# Designing a minibinder for a Burkholderiaceae tail assembly chaperone

The target chaperone, possibly a single domain of it: MTILSKAAILGAADLQTEDVPVPEWGGAVRVAVMSGAARDRFMELQGDGKTPYSLFQARVLVSCVVDEAGDLLFAPEDVESLRKRSKVALDRVVDVAMRLNKLVPEAVEDEAKNSDAAPSGDSGSASASTLVSP

The 94-residue starting binder: SEERRRQLKELRGRLERRIARLKYRLAYVKIAFFVKLQKMEDKLAELEKTDGKKAEEQRQEIEAVKARRDEIFAAMQARIDRVQADLRKVRAAL

Backbone model:
Amino acid sequence: MTILSKAAILGAADLQTEDVPVPEWGGAVRVAVMSGAARDRFMELQGDGKTPYSLFQARVLVSCVVDEAGDLLFAPEDVESLRKRSKVALDRVVDVAMRLNKLVPEAVEDEAKNSDAAPSGDSGSASASTLVSP
Amino acid sequence: SEERRRQLKELRGRLERRIARLKYRLAYVKIAFFVKLQKMEDKLAELEKTDGKKAEEQRQEIEAVKARRDEIFAAMQARIDRVQADLRKVRAAL
Repeated sequence: MTILSKAAILGAADLQTEDVPVPEWGGAVRVAVMSGAARDRFMELQGDGKTPYSLFQARVLVSCVVDEAGDLLFAPEDVESLRKRSKVALDRVVDVAMRLNKLVPEAVEDEAKNSDAAPSGDSGSASASTLVSP
Repeated sequence: SEERRRQLKELRGRLERRIARLKYRLAYVKIAFFVKLQKMEDKLAELEKTDGKKAEEQRQEIEAVKARRDEIFAAMQARIDRVQADLRKVRAAL
């Protein structure tokens, strides 16, 4: 058992990837699990259910597609160009991204149930009513 | 008193973090249903061209998934609203 250094931890390539064939584009796309920071940025962009699906798909690609070095391939400026690409190609890439990042319905329903199952634990000792009243 | 004020600031922080966590989970659930329903609508569009009976079954399944989604969203939003109400009370007291 080895105790890791700061350099070893910060230099680790620890985000899972999967290469997705995209014949429509003449090659393959590398899809990654989002880092915590990438996931935070992606989640902040999601609004209500009125987002056009192509905009959502483009944002998934910007957040999840990486180059061979593991760095994000696309920037936010690429969103409008990505929205113009084939729906079938985008669907294929998005499907892999959703699976790798555990955004599938089964995992999500478990998260909703866990949220319901834990509310009493967070209402522990002090409440707003107790402290607000003199 | 400084003790009451300190306790209120600590409670404010806890409520803020709980709201952020709940909103994150709701956004997560919204994304999953958004993708699922789009796939079901795509399948419906193909069935409408090829098999009207299966298309009707698919429409019914889509409505069932939407109903389940709405129930989950409502429950999660209600929890968020309750914690936000508590946060407003704490902020007003500071």

The site was mostly helical. The binder's first helix crossed target Phe42, Met43, Tyr53 and Phe56, and its N-terminal end reached target Leu131. The second helix ran alongside target Glu109 to Val132.

All structures and outcomes here were computed, and none was measured experimentally. Each candidate carried mutations in the binder and was compared with the baseline, the best design up to that point.

## 1. Glutamine 7 to leucine

Binder Gln7, early in the first helix, rested against target Leu131. Leucine was predicted to be harmless. It kept that contact, but its extra hydrophobicity brought no evident benefit, so the baseline stood.

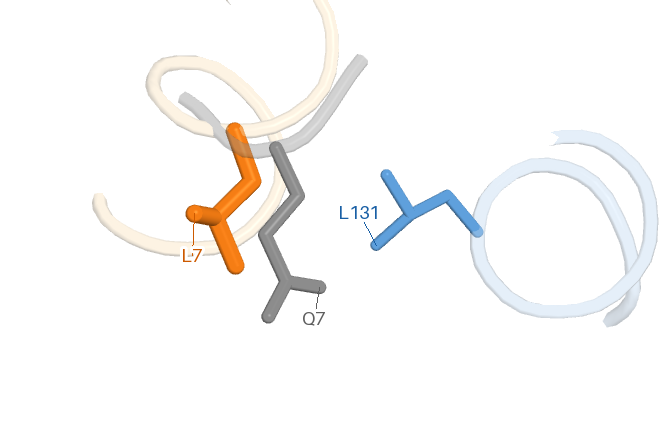
Glutamine 7 to leucine beside target Leu131, with the old side chain gray, the new one orange and target residues blue. These views use one predicted model apiece and draw its polar contacts as dashes; the text follows the consensus of the predictions, so the two can differ.

## 2. Arginine 68 to lysine

In the second helix, binder Arg68 formed a salt bridge with target Glu109. Predicted binding stayed level with lysine, which was not retained. Lys68 made no lasting target contact, suggesting that the bridge was dispensable.

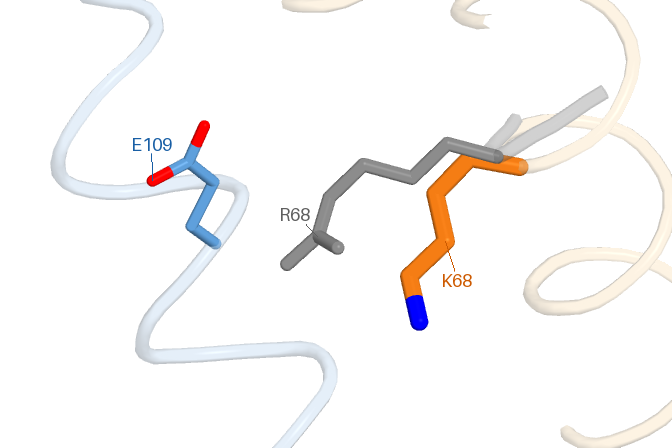
Arginine 68 to lysine, with target Glu109.

## 3. Isoleucine 31 to histidine and lysine 89 to glycine

Binder Ile31 sat among target Phe42, Met43, Gln46 and Phe56, while binder Lys89 grazed target Ser129 and Val132. The pair was predicted to be harmless and was left behind. His31 touched target Phe56 and Leu103, hydrogen-bonding to the latter's backbone, and Gly89 skimmed target Val132. Neighboring contacts also shifted, so gains may have offset losses.

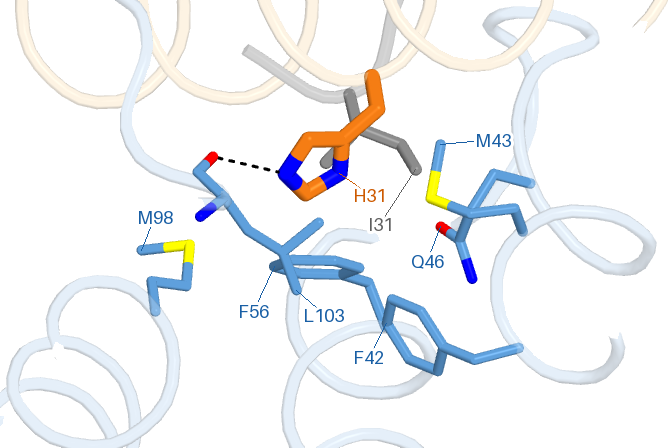
Isoleucine 31 to histidine, with target Phe42, Met43, Gln46, Phe56 and Leu103.

## 4. Arginine 79 to lysine

Binder Arg79 hydrogen-bonded to the backbone of target Ser115, formed a salt bridge with target Asp116 and touched target Pro119. The candidate was expected to bind about as well as the baseline, which stayed. Lys79 held only Ser115, so arginine's wider reach apparently added little.

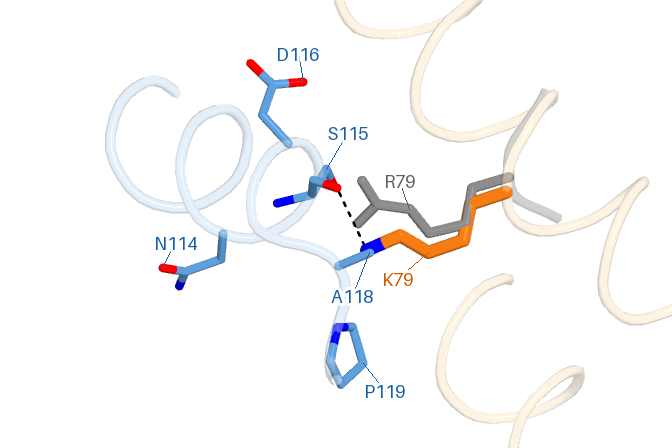
Arginine 79 to lysine, with target Ser115, Asp116 and Pro119.

## 5. Tyrosine 24 to leucine and phenylalanine 34 to tyrosine

Binder Tyr24 hydrogen-bonded to target Arg39 and touched target Met43. Binder Phe34 lay against target Tyr53 and Phe56. Together the mutations were predicted to be neutral, and neither was kept. Leu24 lost the hydrogen bond and scarcely reached Met43, while Tyr34 kept its aromatic neighbors and bonded to the backbone of target Thr51 and Tyr53. One change may have compensated for the other.

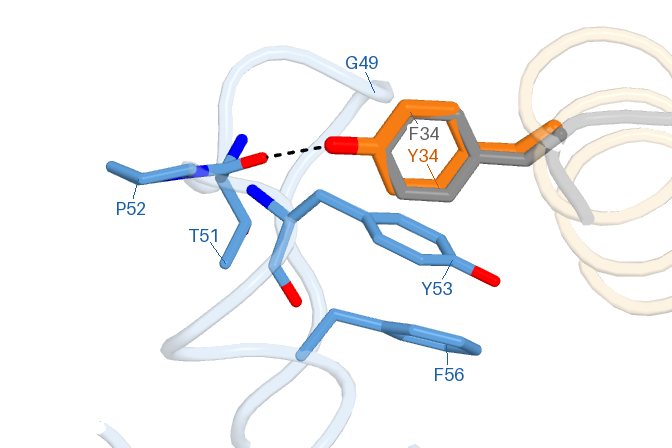
Phenylalanine 34 to tyrosine, with target Thr51, Tyr53 and Phe56.

## 6. Arginine 14 to lysine

Binder Arg14 only brushed target Ala126. The prediction for lysine showed no real change, leaving the baseline in place. Lys14 had no regular partner, as suits a peripheral position, although binder Leu11 and Asp86 gained contacts with target Ser127 and Ser125, respectively.

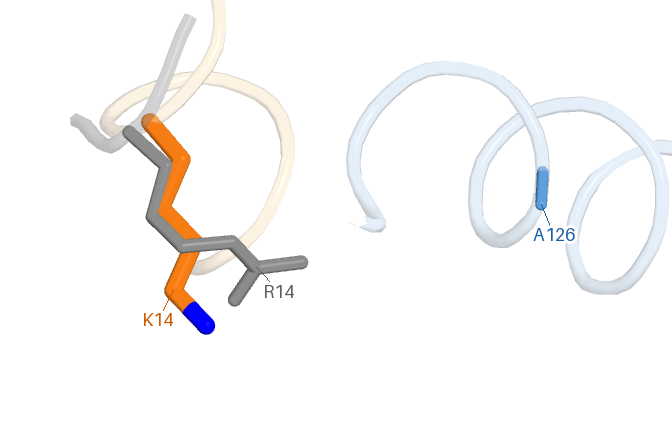
Arginine 14 to lysine, with target Ala126.

## 7. Glutamine 38 to phenylalanine

Binder Gln38 leaned on target Tyr53. Phenylalanine was predicted to be harmful and was discarded. It still touched Tyr53, but a wholly nonpolar ring may have been poorly suited to a spot near charged target Lys87. Elsewhere, binder Tyr24 lost its hydrogen bond to target Arg39, and binder Ala93 lost contact with target Val132.

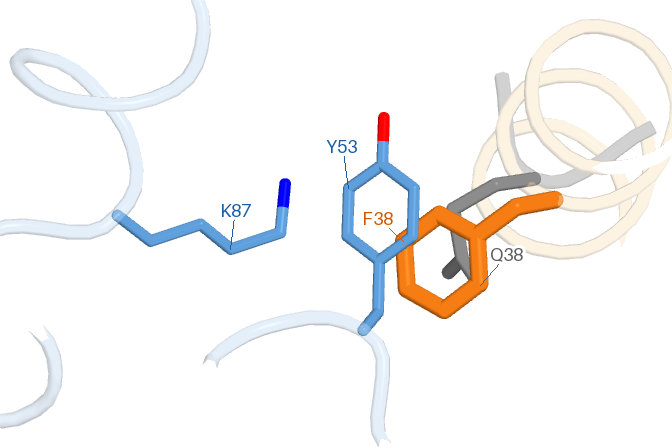
Glutamine 38 to phenylalanine, with target Tyr53 and Lys87.

## 8. Tyrosine 28 to leucine

Binder Tyr28 touched target Leu103 and Glu111 and hydrogen-bonded to the backbone of target Lys102. With leucine, the design was expected to be a stronger binder, and it became the baseline. Leu28 settled against target Met43. A compact aliphatic side chain probably fitted this hydrophobic surface well enough to outweigh the lost hydrogen bond.

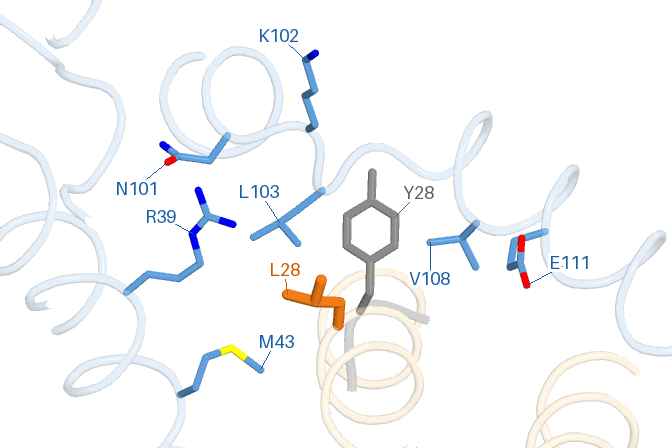
Tyrosine 28 to leucine, with target Met43, Lys102, Leu103 and Glu111.

## 9. Glutamine 7 to isoleucine

Binder Gln7 still lay against target Leu131. Isoleucine was predicted to be harmless and was not adopted. The contact persisted, and binder Lys89 gained a hydrogen bond to target Ser129. Glutamine, leucine and isoleucine all seemed able to cover Leu131 adequately.

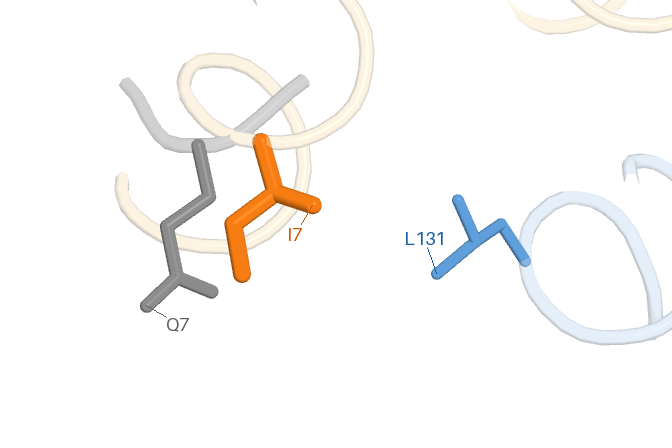
Glutamine 7 to isoleucine, with target Leu131.

## 10. Glycine 13 to alanine and glutamine 38 to histidine

Binder Gly13 had no consistent target contact, and binder Gln38 touched target Tyr53. The pair was predicted to be helpful, so both joined Leu28 in the baseline. His38 stayed against Tyr53 and hydrogen-bonded to target Lys87, while binder Lys39 gained close contact with target Asp95. Unlike phenylalanine, histidine offers a ring with polar atoms, which may have suited this mixed surface. Ala13 remained off the interface but could have steadied the helix. Neither mutation was tested alone, so the credit could not be divided.

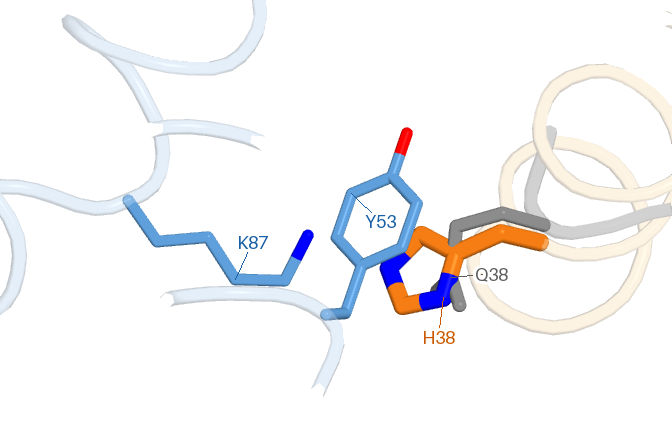
Glutamine 38 to histidine, with target Tyr53 and Lys87.

## 11. Alanine 27 to glycine

Binder Ala27 made glancing contact with target Met43. Glycine left predicted binding about the same and was not carried forward. The contact remained marginal, suggesting that the methyl group contributed little in this baseline.

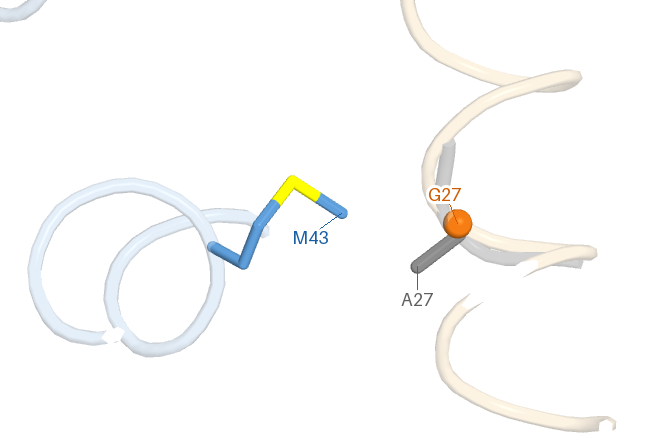
Alanine 27 to glycine, with target Met43.

## 12. Leucine 28 to aspartate and isoleucine 31 to leucine

Binder Leu28 now touched target Met43 and Leu103, and binder Ile31 touched target Met43, Gln46 and Phe56. This candidate was expected to be a weaker binder and was dropped. Asp28 kept Leu103 and formed a salt bridge with target Arg39, but left Met43, as did binder Tyr24. Leu31 met target Phe42 and Met43 but lost Gln46 and Phe56. Placing a charge among hydrophobic residues was plausibly costly, though the altered shape at position 31 could also have been responsible.

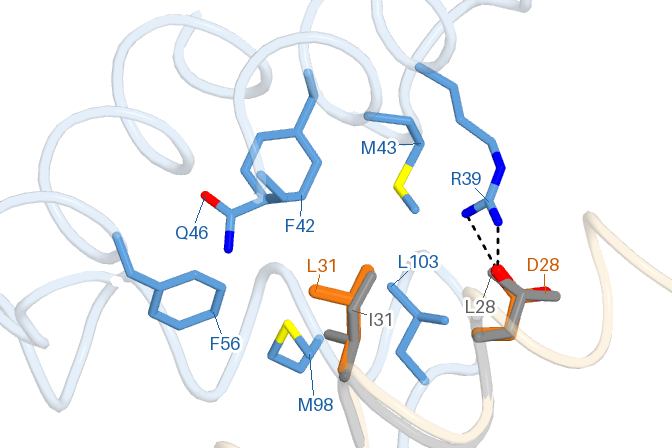
Leucine 28 to aspartate and isoleucine 31 to leucine, with target Arg39, Phe42, Met43, Phe56 and Leu103.

## 13. Arginine 18 to isoleucine

Binder Arg18 lay against target Pro119. The mutation was predicted to be harmless, and the baseline was unchanged. The shorter Ile18 no longer reached the target reliably, implying that the proline contact mattered little.

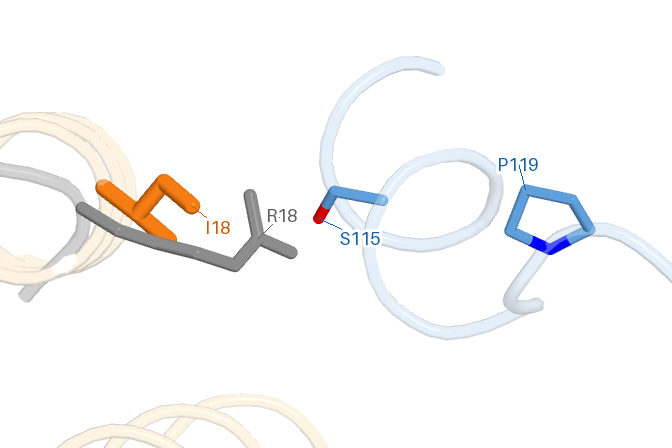
Arginine 18 to isoleucine, with target Ser115 and Pro119.

## 14. Arginine 79 to asparagine

In this baseline, binder Arg79 hydrogen-bonded to the backbone of target Ser115, Asp116 and Pro119 and paired with the charge of Asp116. Asparagine made no appreciable predicted difference and was set aside. Only the Ser115 bond survived. As with lysine, the salt bridge appeared expendable, perhaps because water competes well for exposed charges.

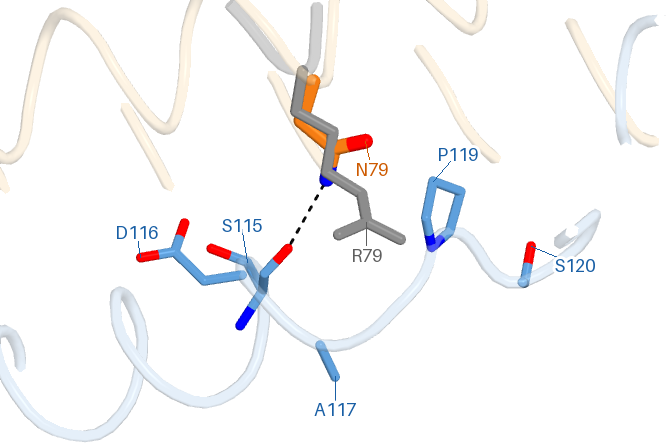
Arginine 79 to asparagine, with target Ser115, Asp116 and Pro119.

## 15. Arginine 82 to lysine

Binder Arg82, in the second helix, lacked a stable target partner. Similar binding was expected with lysine, and the baseline kept arginine. Lys82 also stayed clear of the target and preserved the charge, which likely explained the indifference.

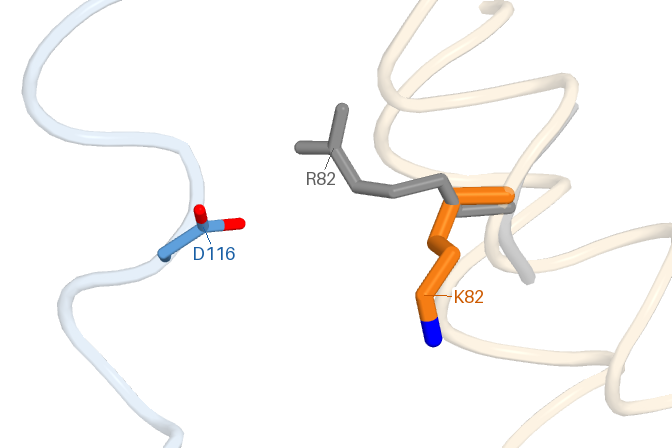
Arginine 82 to lysine, with target Asp116.

## 16. Phenylalanine 34 to leucine

Binder Phe34 rested on target Tyr53 and Phe56. Leucine was predicted to be helpful and entered the baseline. Leu34 kept Phe56 and exchanged Tyr53 for target loop residues Gly49 and Lys50. Binder Ala27 gained contact with target Met43, and binder Leu28 with target Val108 and Glu111, while binder Val29 and Ala32 lost some contacts. A side chain smaller than phenylalanine or tyrosine may have let the helix and loop fit together better.

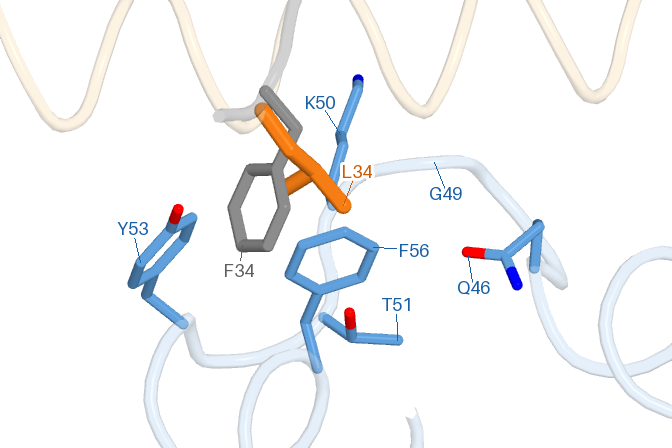
Phenylalanine 34 to leucine, with target Gly49, Lys50, Tyr53 and Phe56.

## What the target wants from a binder

The best design came from candidate 16 and combined Ala13, Leu28, Leu34 and His38. It was expected to be a far stronger binder than the starting design, and its interface was modelled with confidence.

Its sequence: SEERRRQLKELRARLERRIARLKYRLALVKIAFLVKLHKMEDKLAELEKTDGKKAEEQRQEIEAVKARRDEIFAAMQARIDRVQADLRKVRAAL

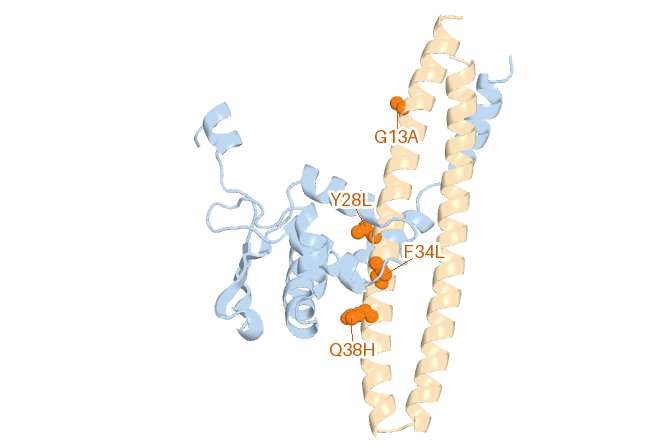
The whole final complex, with the target pale blue, the binder pale orange and side chains that differ from the start as orange spheres.

The predictions favored an aliphatic face on the first helix, with binder Leu28, Ile31, Leu34 and Val35 covering the region around target Phe42, Met43 and Phe56. The leucines had the clearest support, since each helped on its own in place of an aromatic residue. At the edge, the predictions favored a polar ring at position 38, introduced together with Ala13. In the best design, His38 touched target Tyr53 and hydrogen-bonded to target Asp91 rather than Lys87, so its exact partner was uncertain.

Binder positions 7, 14, 18, 68, 79 and 82 tolerated the substitutions tried without predicted gain, even where salt bridges disappeared. The predictions argued against phenylalanine at position 38, and against combining aspartate at 28 with leucine at 31 in the hydrophobic center of the interface.